# Reading an antibody's interface with a TrfB domain protein

The target is a bacterial TrfB transcriptional repressor domain-containing protein, possibly just one domain of it: MTAEQFRLLRLQDTRIKPLNQWALHEIFVKGRSQRELAEELGINRSAMSQLVRKAWQRYLELPGNDTRLTTVTITIPAKYERALHAWVQDAHRLSNHPDQDKMT

The starting binder is an antibody Fv: VH: EVQLVQSGAEVKKPGESLKISCKGSGYTKTPYFIGWVRQMPGKGLEWMGIILPGKDVIRYSPSFQGQVTISADKSITTAYLQWSSLKASDTAMYYCARLTASEDSSLRQLWGQGTLVTVSS VL: DIVMTQTPLSSPVTLGQPASISCRSSQSLLDVLGNIDLSWLQQRPGQPPRLLIYEASNRGSGVPDRFSGSGAGTDFTLKISRVEAEDVGVYYCMQDLFFPFTFGGGTKVEIK

Backbone model:
């Protein structure tokens, strides 16, 4: 996560204390380990993990950052199968995911 | 042992500049921030601002934004509060405080002894 | 800014009698970890503030057990079970969840 992306989380508007916001910056921007920072801050590792999950969830809620994939099973008339596959391939291209299926 | 030691009392005239200091007197691994608190004569306590570890982040309370400058040395063992042009209304006791998240209550919150600043013509 | 409202402004107390101080915040002080970011400070005459209670109910180092804190959400109480002469001073509640951090207006405890 870049420093600009971290700033856009607007953690100052959350119920996360300022010193814990600083710790999240050290983790997400500077790449420090959660275990190291939990030990330094004197908080348990579960609490640090909870902070990280809260900040990560805010990151996923920012526009264009939710890159999770899902799998669904559906039944359709066979004459529409090719159109469905084309739509799925377009959805992968538009999400800007690397095409692991060798589309490029 | 960690203590906060502030610079001595100051007597100044309006329009003069001033920089007061707050120095930690021991090593600690625990991350902390240092903040400045004003107490006007006979009044309560008010936060002026804080400086976070790494000194990349300084936050001012709205009524103090643009009125003072908070800074620290590279190690953040000494924090500073400064005015470019003192006013008589800046006459107050100024405390520094260090806050951590530590469960050790002796390290959790520390206060300096205070620096009395008197500004009079 | 979070407003911290303290009552009473002054609490004259007979030696050995209890004192009770109330603090109300304009918002809940419950943080994302489930901690209550409310402290009580004591300022004796001519001295800097001193931590009495952190996280609403935990006594600071060296604080006598006659001091206790309680409350959750927005309503908090500091109690002194038996006031002693050394307890004279001004007591402040303080929140450190949201910046700017804010204090209550203070409660002066004095012996009558």
């Amino acid at each position: 996560m870049t420093a600009e992306q971290f700033r856009l989380l607007r953690l100052q508007d959350t119920r996360i204390k300022p010193l814990n916001q600083w710790a999240l910056h050290e983790i997400f921007v500077k790449g420090r380990s959660q275990r190291e920072l939990a030990e330094e801050l004197g908080i348990n590792r579960s609490a640090m993990s909870q902070l990280v999950r809260k900040a990560w969830q805010r990151y996923l809620e920012l526009p264009g950052n939710d890159t999770r994939l899902t799998t669904v099973t559906i039944t359709i008339p066979a004459k529409y199968e090719r159109a469905l596959h084309a739509w799925v391939q377009d959805a992968h291209r538009l999400s800007n995911h690397p095409d692991q299926d060798k589309m490029t | 042992e960690v203590q906060l030691v502030q610079s001595g009392a100051e007597v100044k005239k309006p329009g003069e500049s001033l920089k007061i200091s707050c120095k930690g007197s021991g090593y600690t691994k625990t991350p902390y921030f240092i903040g400045w608190v004003r107490q006007m004569p006979g009044k309560g306590l008010e936060w002026m601002g804080i400086i976070l570890p790494g000194k990349d982040v300084i936050r001012y309370s709205p009524s103090f934004q643009g009125q003072v400058t908070i800074s620290a040395d590279k190690s953040i063992t000494t924090a500073y509060l400064q005015w470019s042009s003192l006013k008589a209304s800046d006459t107050a006791m100024y405390y520094c405080a260090r806050l951590t998240a530590s469960e050790d209550s002796s390290l959790r919150q520390l206060w300096g002894q205070g620096t009395l600043v008197t500004v009079s013509s | 800014d979070i407003v911290m409202t303290q009552t009473p402004l002054s609490s004259p107390v007979t030696l050995g009698q209890p004192a009770s101080i109330s603090c109300r915040s304009s918002q809940s002080l419950l943080d994302v970890l489930g901690n209550i970011d409310l402290s009580w400070l004591q300022q004796r005459p001519g001295q800097p503030p001193r931590l009495l209670i952190y996280e609403a109910s935990n006594r600071g180092s060296g604080v006598p057990d006659r001091f206790s804190g309680s409350g959750a959400g927005t309503d908090f109480t500091l109690k002194i079970s038996r006031v002693e002469a050394e307890d004279v001073g001004v007591y402040y509640c303080m929140q450190d969840l949201f910046f700017p951090f804010t204090f209550g207006g203070g409660t002066k405890v004095e012996i009558k």

The site centers on target residues R15 through W22. The antibody's light chain meets the positively charged R15 and K17, along with a helix carrying A47, Q50 and L51. Its heavy chain covers a largely hydrophobic patch formed by target L19, W22 and L41, with E40 alongside.

All structures and binding changes here come from a prediction model's assessment of each interface, not from measurement. Residues are numbered sequentially along each chain, not by an antibody scheme. Each mutant is compared with the parent, meaning the best design so far.

## The heavy-chain loops around L19 and W22

Heavy-chain T30->I/A101->S leaves computed binding about level. Position 30, in CDR-H1, only grazes target E40 with either side chain. In CDR-H3, serine trades alanine's faint contacts with target L19, L41, G42 and I43 for a hydrogen bond to N20. A new hydrogen bond need not pay off, since both partners must give up water to form it. The parent stays.

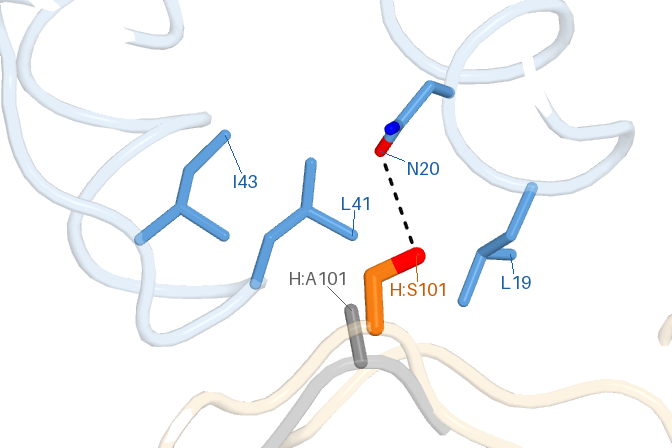
Heavy-chain A101->S, with the old side chain in gray, the new one in orange, and target L19, N20, L41 and I43 in blue. Each close-up shows one of several predicted models, with close polar atoms joined by dashes; the text goes by what most predictions agree on, which may be fewer bonds.

Heavy-chain K29->S/P53->L is predicted to destabilize the complex and is dropped. Position 29 remains at the fringe of target E40. In CDR-H2, however, P53 rests against target L19 and W22 and makes a backbone hydrogen bond to W22, while leucine holds no steady contact. That loss is the likelier cause, though the swaps are not separated here.

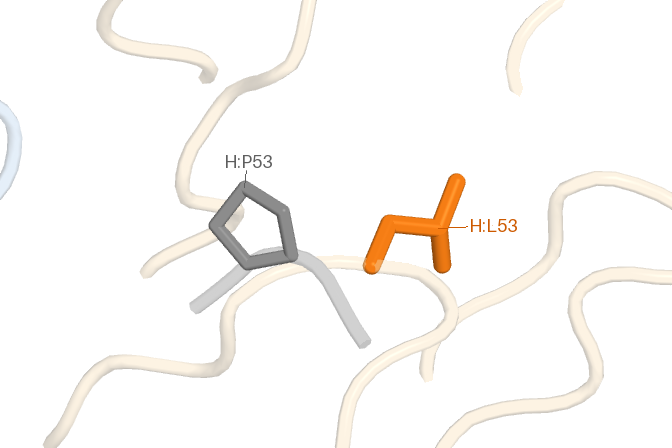
Heavy-chain P53->L, with the old binder laid onto the new pose.

## CDR-L1 and CDR-H3 along the basic loop

With light-chain L30->W, computed binding hardly moves, so leucine stays. This CDR-L1 residue hydrogen-bonds to target R15 through its backbone, and tryptophan keeps that bond without adding anything for its extra bulk.

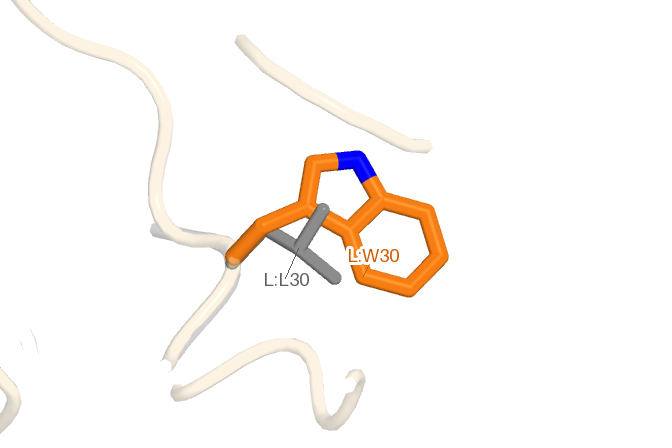
Light-chain L30->W, with no target residue close enough to be drawn.

Heavy-chain A101->N/E103->R is predicted to stabilize the complex and becomes the parent. Where alanine only skims the surface, asparagine hydrogen-bonds to target K17 and N20 and lies against K17 and L19. Its amide can both donate and accept hydrogen bonds, and it reaches farther than the earlier serine, which bonded only to N20.

At heavy-chain position 103, glutamate's slight touch on target G42 gives way to an arginine with no steady contact. The contacts therefore point to N101, but the charge reversal could also contribute.

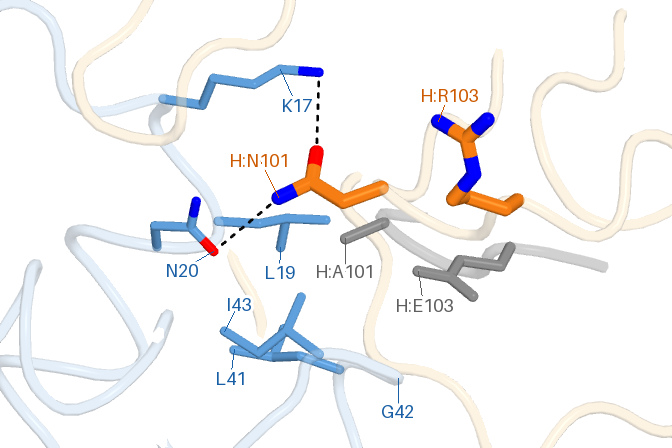
Heavy-chain A101->N/E103->R beside target K17, L19, N20, L41, G42 and I43.

## CDR-H1 and CDR-H2 over the hydrophobic patch

For heavy-chain T30->S/Y32->P, computed binding goes down, and the parent is unchanged. Both positions have only glancing contacts before and after, but P31, between them, loses its hold on target W22, E40 and L41. Proline restricts the backbone, so a second one next door may reshape the loop. New contacts from heavy-chain L52 to target W22 and from heavy-chain N101 to target I43 apparently do not compensate.

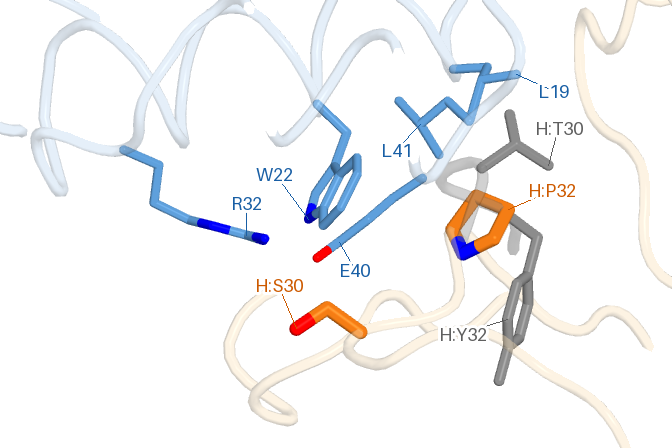
Heavy-chain T30->S/Y32->P near target L19, W22, R32, E40 and L41, with the old binder laid onto the new pose.

Heavy-chain I50->P makes little difference to predicted binding and is not kept. The CDR-H2 isoleucine only brushes target P18, and proline has no lasting contact, so there seems to be little at the interface to lose.

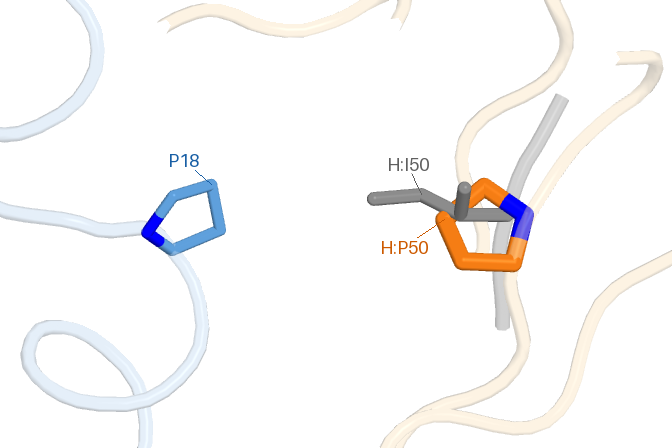
Heavy-chain I50->P next to target P18.

Heavy-chain P53->I lowers computed binding, so proline stays. Like leucine before it, isoleucine gives up the contacts with target L19 and W22, including the backbone hydrogen bond. Nearby heavy-chain residues gain some ground, with F33 reaching target P18, and L52 and K55 reaching target W22. Both replacements are hydrophobic, which suggests that proline's compact ring or its backbone shape matters more than greasiness.

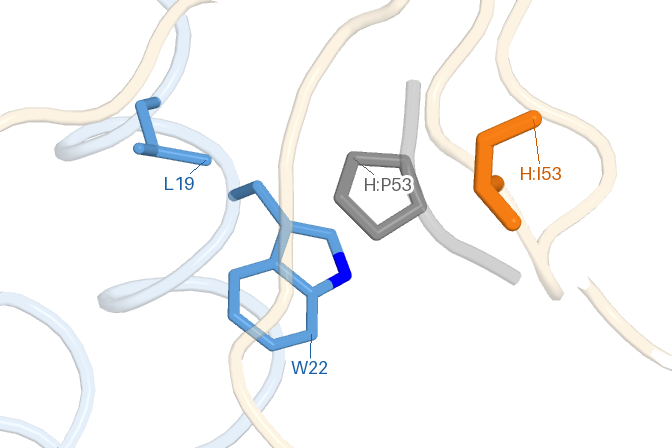
Heavy-chain P53->I with target L19 and W22.

## The light-chain footprint and its heavy-chain flank

Light-chain L33->K/D96->K is predicted to destabilize the complex severely and is discarded. In the parent, L33 nestles against target A47, Q50 and L51, while D96 in CDR-L3 forms a salt bridge with target K17. The mutant cannot be placed reliably, so its contacts are unknown. Putting a charge into a hydrophobic contact could be costly, as could facing K17 with another lysine.

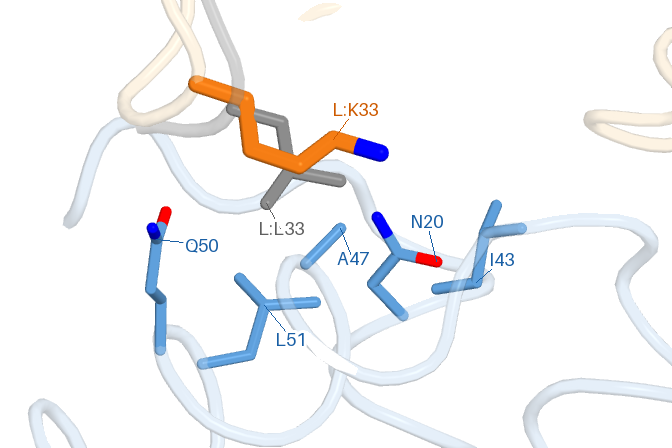
Light-chain L33->K among target N20, I43, A47, Q50 and L51.

With heavy-chain R59->T/light-chain L97->H, computed binding falls steeply, and neither swap is kept. R59 had offered a hydrogen bond to target Q21, and L97 had leaned on target R15 and K17. No trustworthy arrangement emerges for the mutant. Threonine may be too short to reach Q21, and histidine may suit the hydrocarbon stems of the basic residues less well than leucine.

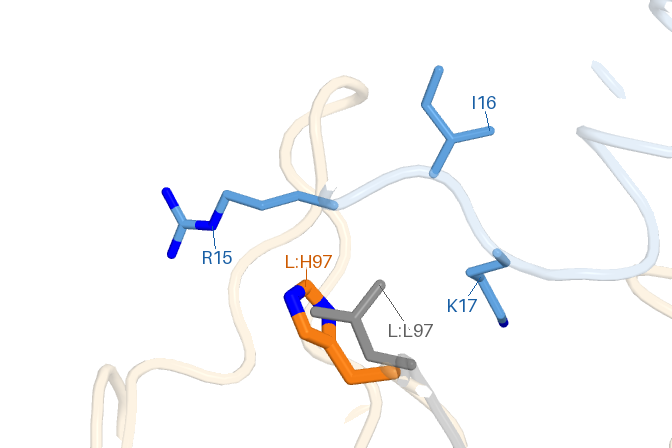
Light-chain L97->H beside target R15, I16 and K17.

Light-chain L29->W is roughly neutral for predicted binding. Either side chain makes only passing contact with target R15. Neighboring light-chain S28 gains a hydrogen bond to that arginine, but no clear benefit follows, and the parent stands.

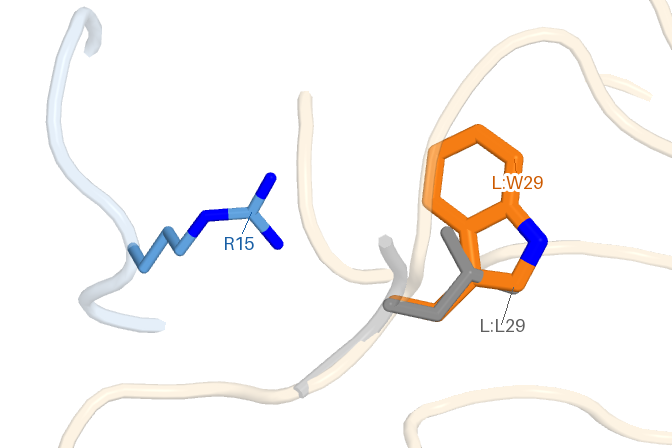
Light-chain L29->W near target R15.

Heavy-chain P31->L/light-chain D31->R sends computed binding sharply down and is set aside. The parent's proline sits against target W22, E40 and L41, and its aspartate lies at the edge of target R15 and K17. The mutant's placement is too uncertain to read. Leucine might crowd its patch, or arginine might be repelled by the basic loop, and this pair cannot tell us which.

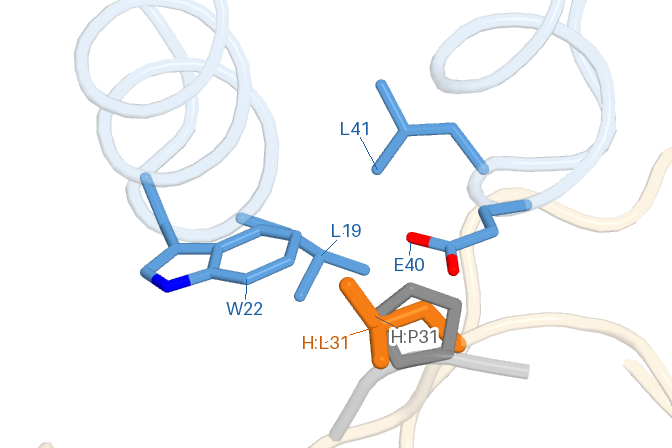
Heavy-chain P31->L with target L19, W22, E40 and L41.

## Around W22 and E40

Heavy-chain P31->V raises computed binding and becomes the parent. Valine keeps the contacts with target W22, E40 and L41, adds L19, and forms a backbone-to-backbone hydrogen bond with E40. Proline lacks a backbone NH, so valine plausibly helps by supplying that donor while staying compact and hydrophobic.

The surrounding heavy-chain contacts shift too. F33 meets target P18, L52 and K55 meet target W22, and P53 lets go of target L19 and W22. Direct contact from P53 thus appears dispensable in this setting.

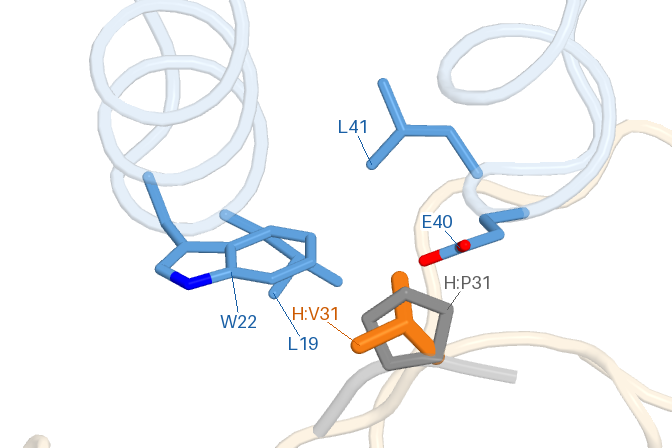
Heavy-chain P31->V with target L19, W22, E40 and L41.

After heavy-chain T30->Y/L52->F, predicted binding is much the same, and the parent is retained. Tyrosine exchanges faint contacts with target E40 and L41 for a seat against G42, while phenylalanine adds target P18 to leucine's L19 and W22. Heavy-chain P53 also regains target W22.

Against that, heavy-chain F33 loses target P18, K55 loses target W22, and S102 loses a backbone hydrogen bond to target L41. The larger rings seem to redistribute contact without improving it.

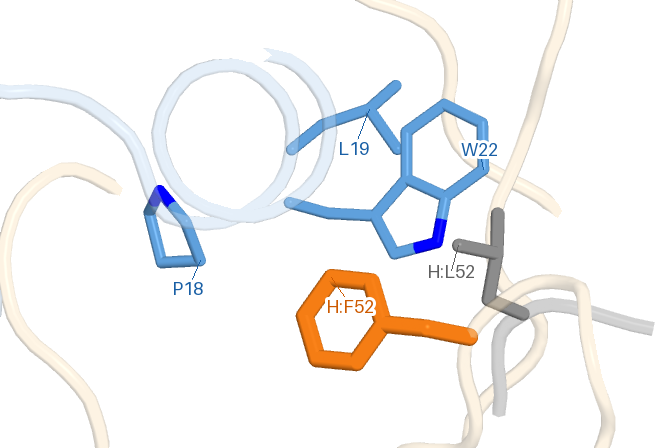
Heavy-chain L52->F beside target P18, L19 and W22.

Heavy-chain V31->T/light-chain L97->W is predicted to destabilize the complex greatly and is not carried forward. Threonine is about valine's size but polar. It keeps target W22 and the backbone bond to E40, and adds another hydrogen bond to E40, yet loses L19 and L41. Tryptophan holds target R15 but loses K17, and light-chain F98 slips off target R15. Both chains give up close packing, so either swap could be responsible.

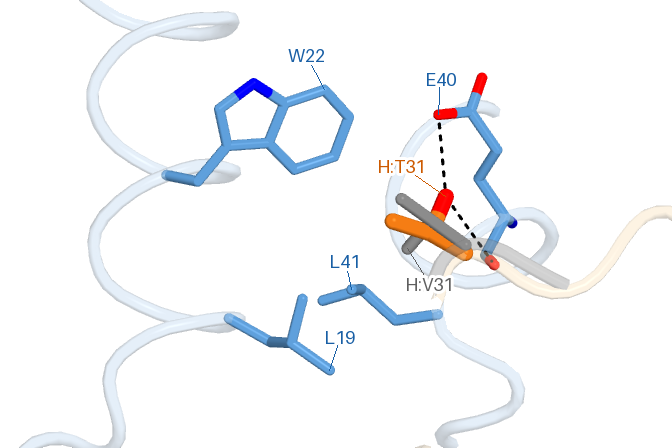
Heavy-chain V31->T with target L19, W22, E40 and L41.

Heavy-chain K55->Y brings no clear change in computed binding, so lysine stays. Both side chains lie against target W22, and tyrosine replaces a like-charge approach to target R32 with a hydrogen bond. That looks favorable, and the contacts do not explain why it brings no gain.

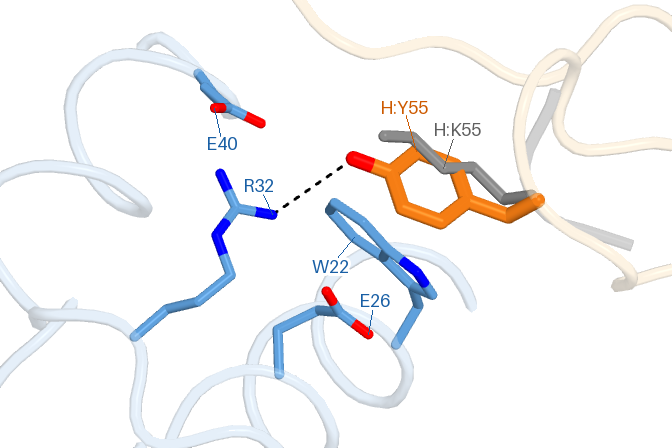
Heavy-chain K55->Y among target W22, E26, R32 and E40.

## The whole interface

The best design carries heavy-chain P31->V/A101->N/E103->R with the light chain unchanged: VH: EVQLVQSGAEVKKPGESLKISCKGSGYTKTVYFIGWVRQMPGKGLEWMGIILPGKDVIRYSPSFQGQVTISADKSITTAYLQWSSLKASDTAMYYCARLTNSRDSSLRQLWGQGTLVTVSS VL: DIVMTQTPLSSPVTLGQPASISCRSSQSLLDVLGNIDLSWLQQRPGQPPRLLIYEASNRGSGVPDRFSGSGAGTDFTLKISRVEAEDVGVYYCMQDLFFPFTFGGGTKVEIK

Its predicted binding is far better than the starting antibody's, and its interface is modelled with confidence. In this complex, heavy-chain R103 does reach the target, lying against N44 and sharing a backbone hydrogen bond with G42.

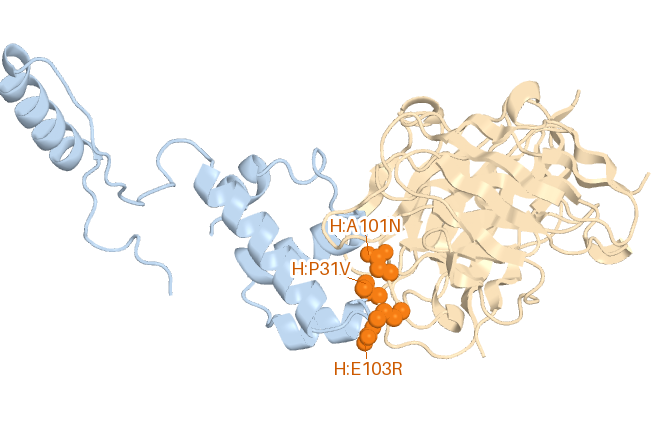
The final complex, with the target in pale blue, the binder in pale orange, and the side chains of heavy-chain P31->V/A101->N/E103->R as orange spheres.

On the heavy chain, the predictions favor a compact hydrophobic residue at position 31 that covers target L19, W22 and L41 and offers its backbone to E40. Heavy-chain F33 and L52 extend that nonpolar surface. They also favor asparagine at 101, reaching target K17 and N20, although its benefit is seen only together with R103.

On the light chain, the predictions favor keeping acidic D37 and D96 beside target K17, leucines at 33 and 97, and the CDR-L1 backbone bonds to target R15.

They argue against leucine or isoleucine at heavy-chain 53. Less certainly, because those swaps come in pairs, they also disfavor proline at heavy-chain 32 and new positive charge facing target R15 and K17. Extra aromatic bulk at the rim brings no predicted gain. What this target appears to want is a snug hydrophobic fit around L19 and W22, with acidic and hydrogen-bonding partners around K17.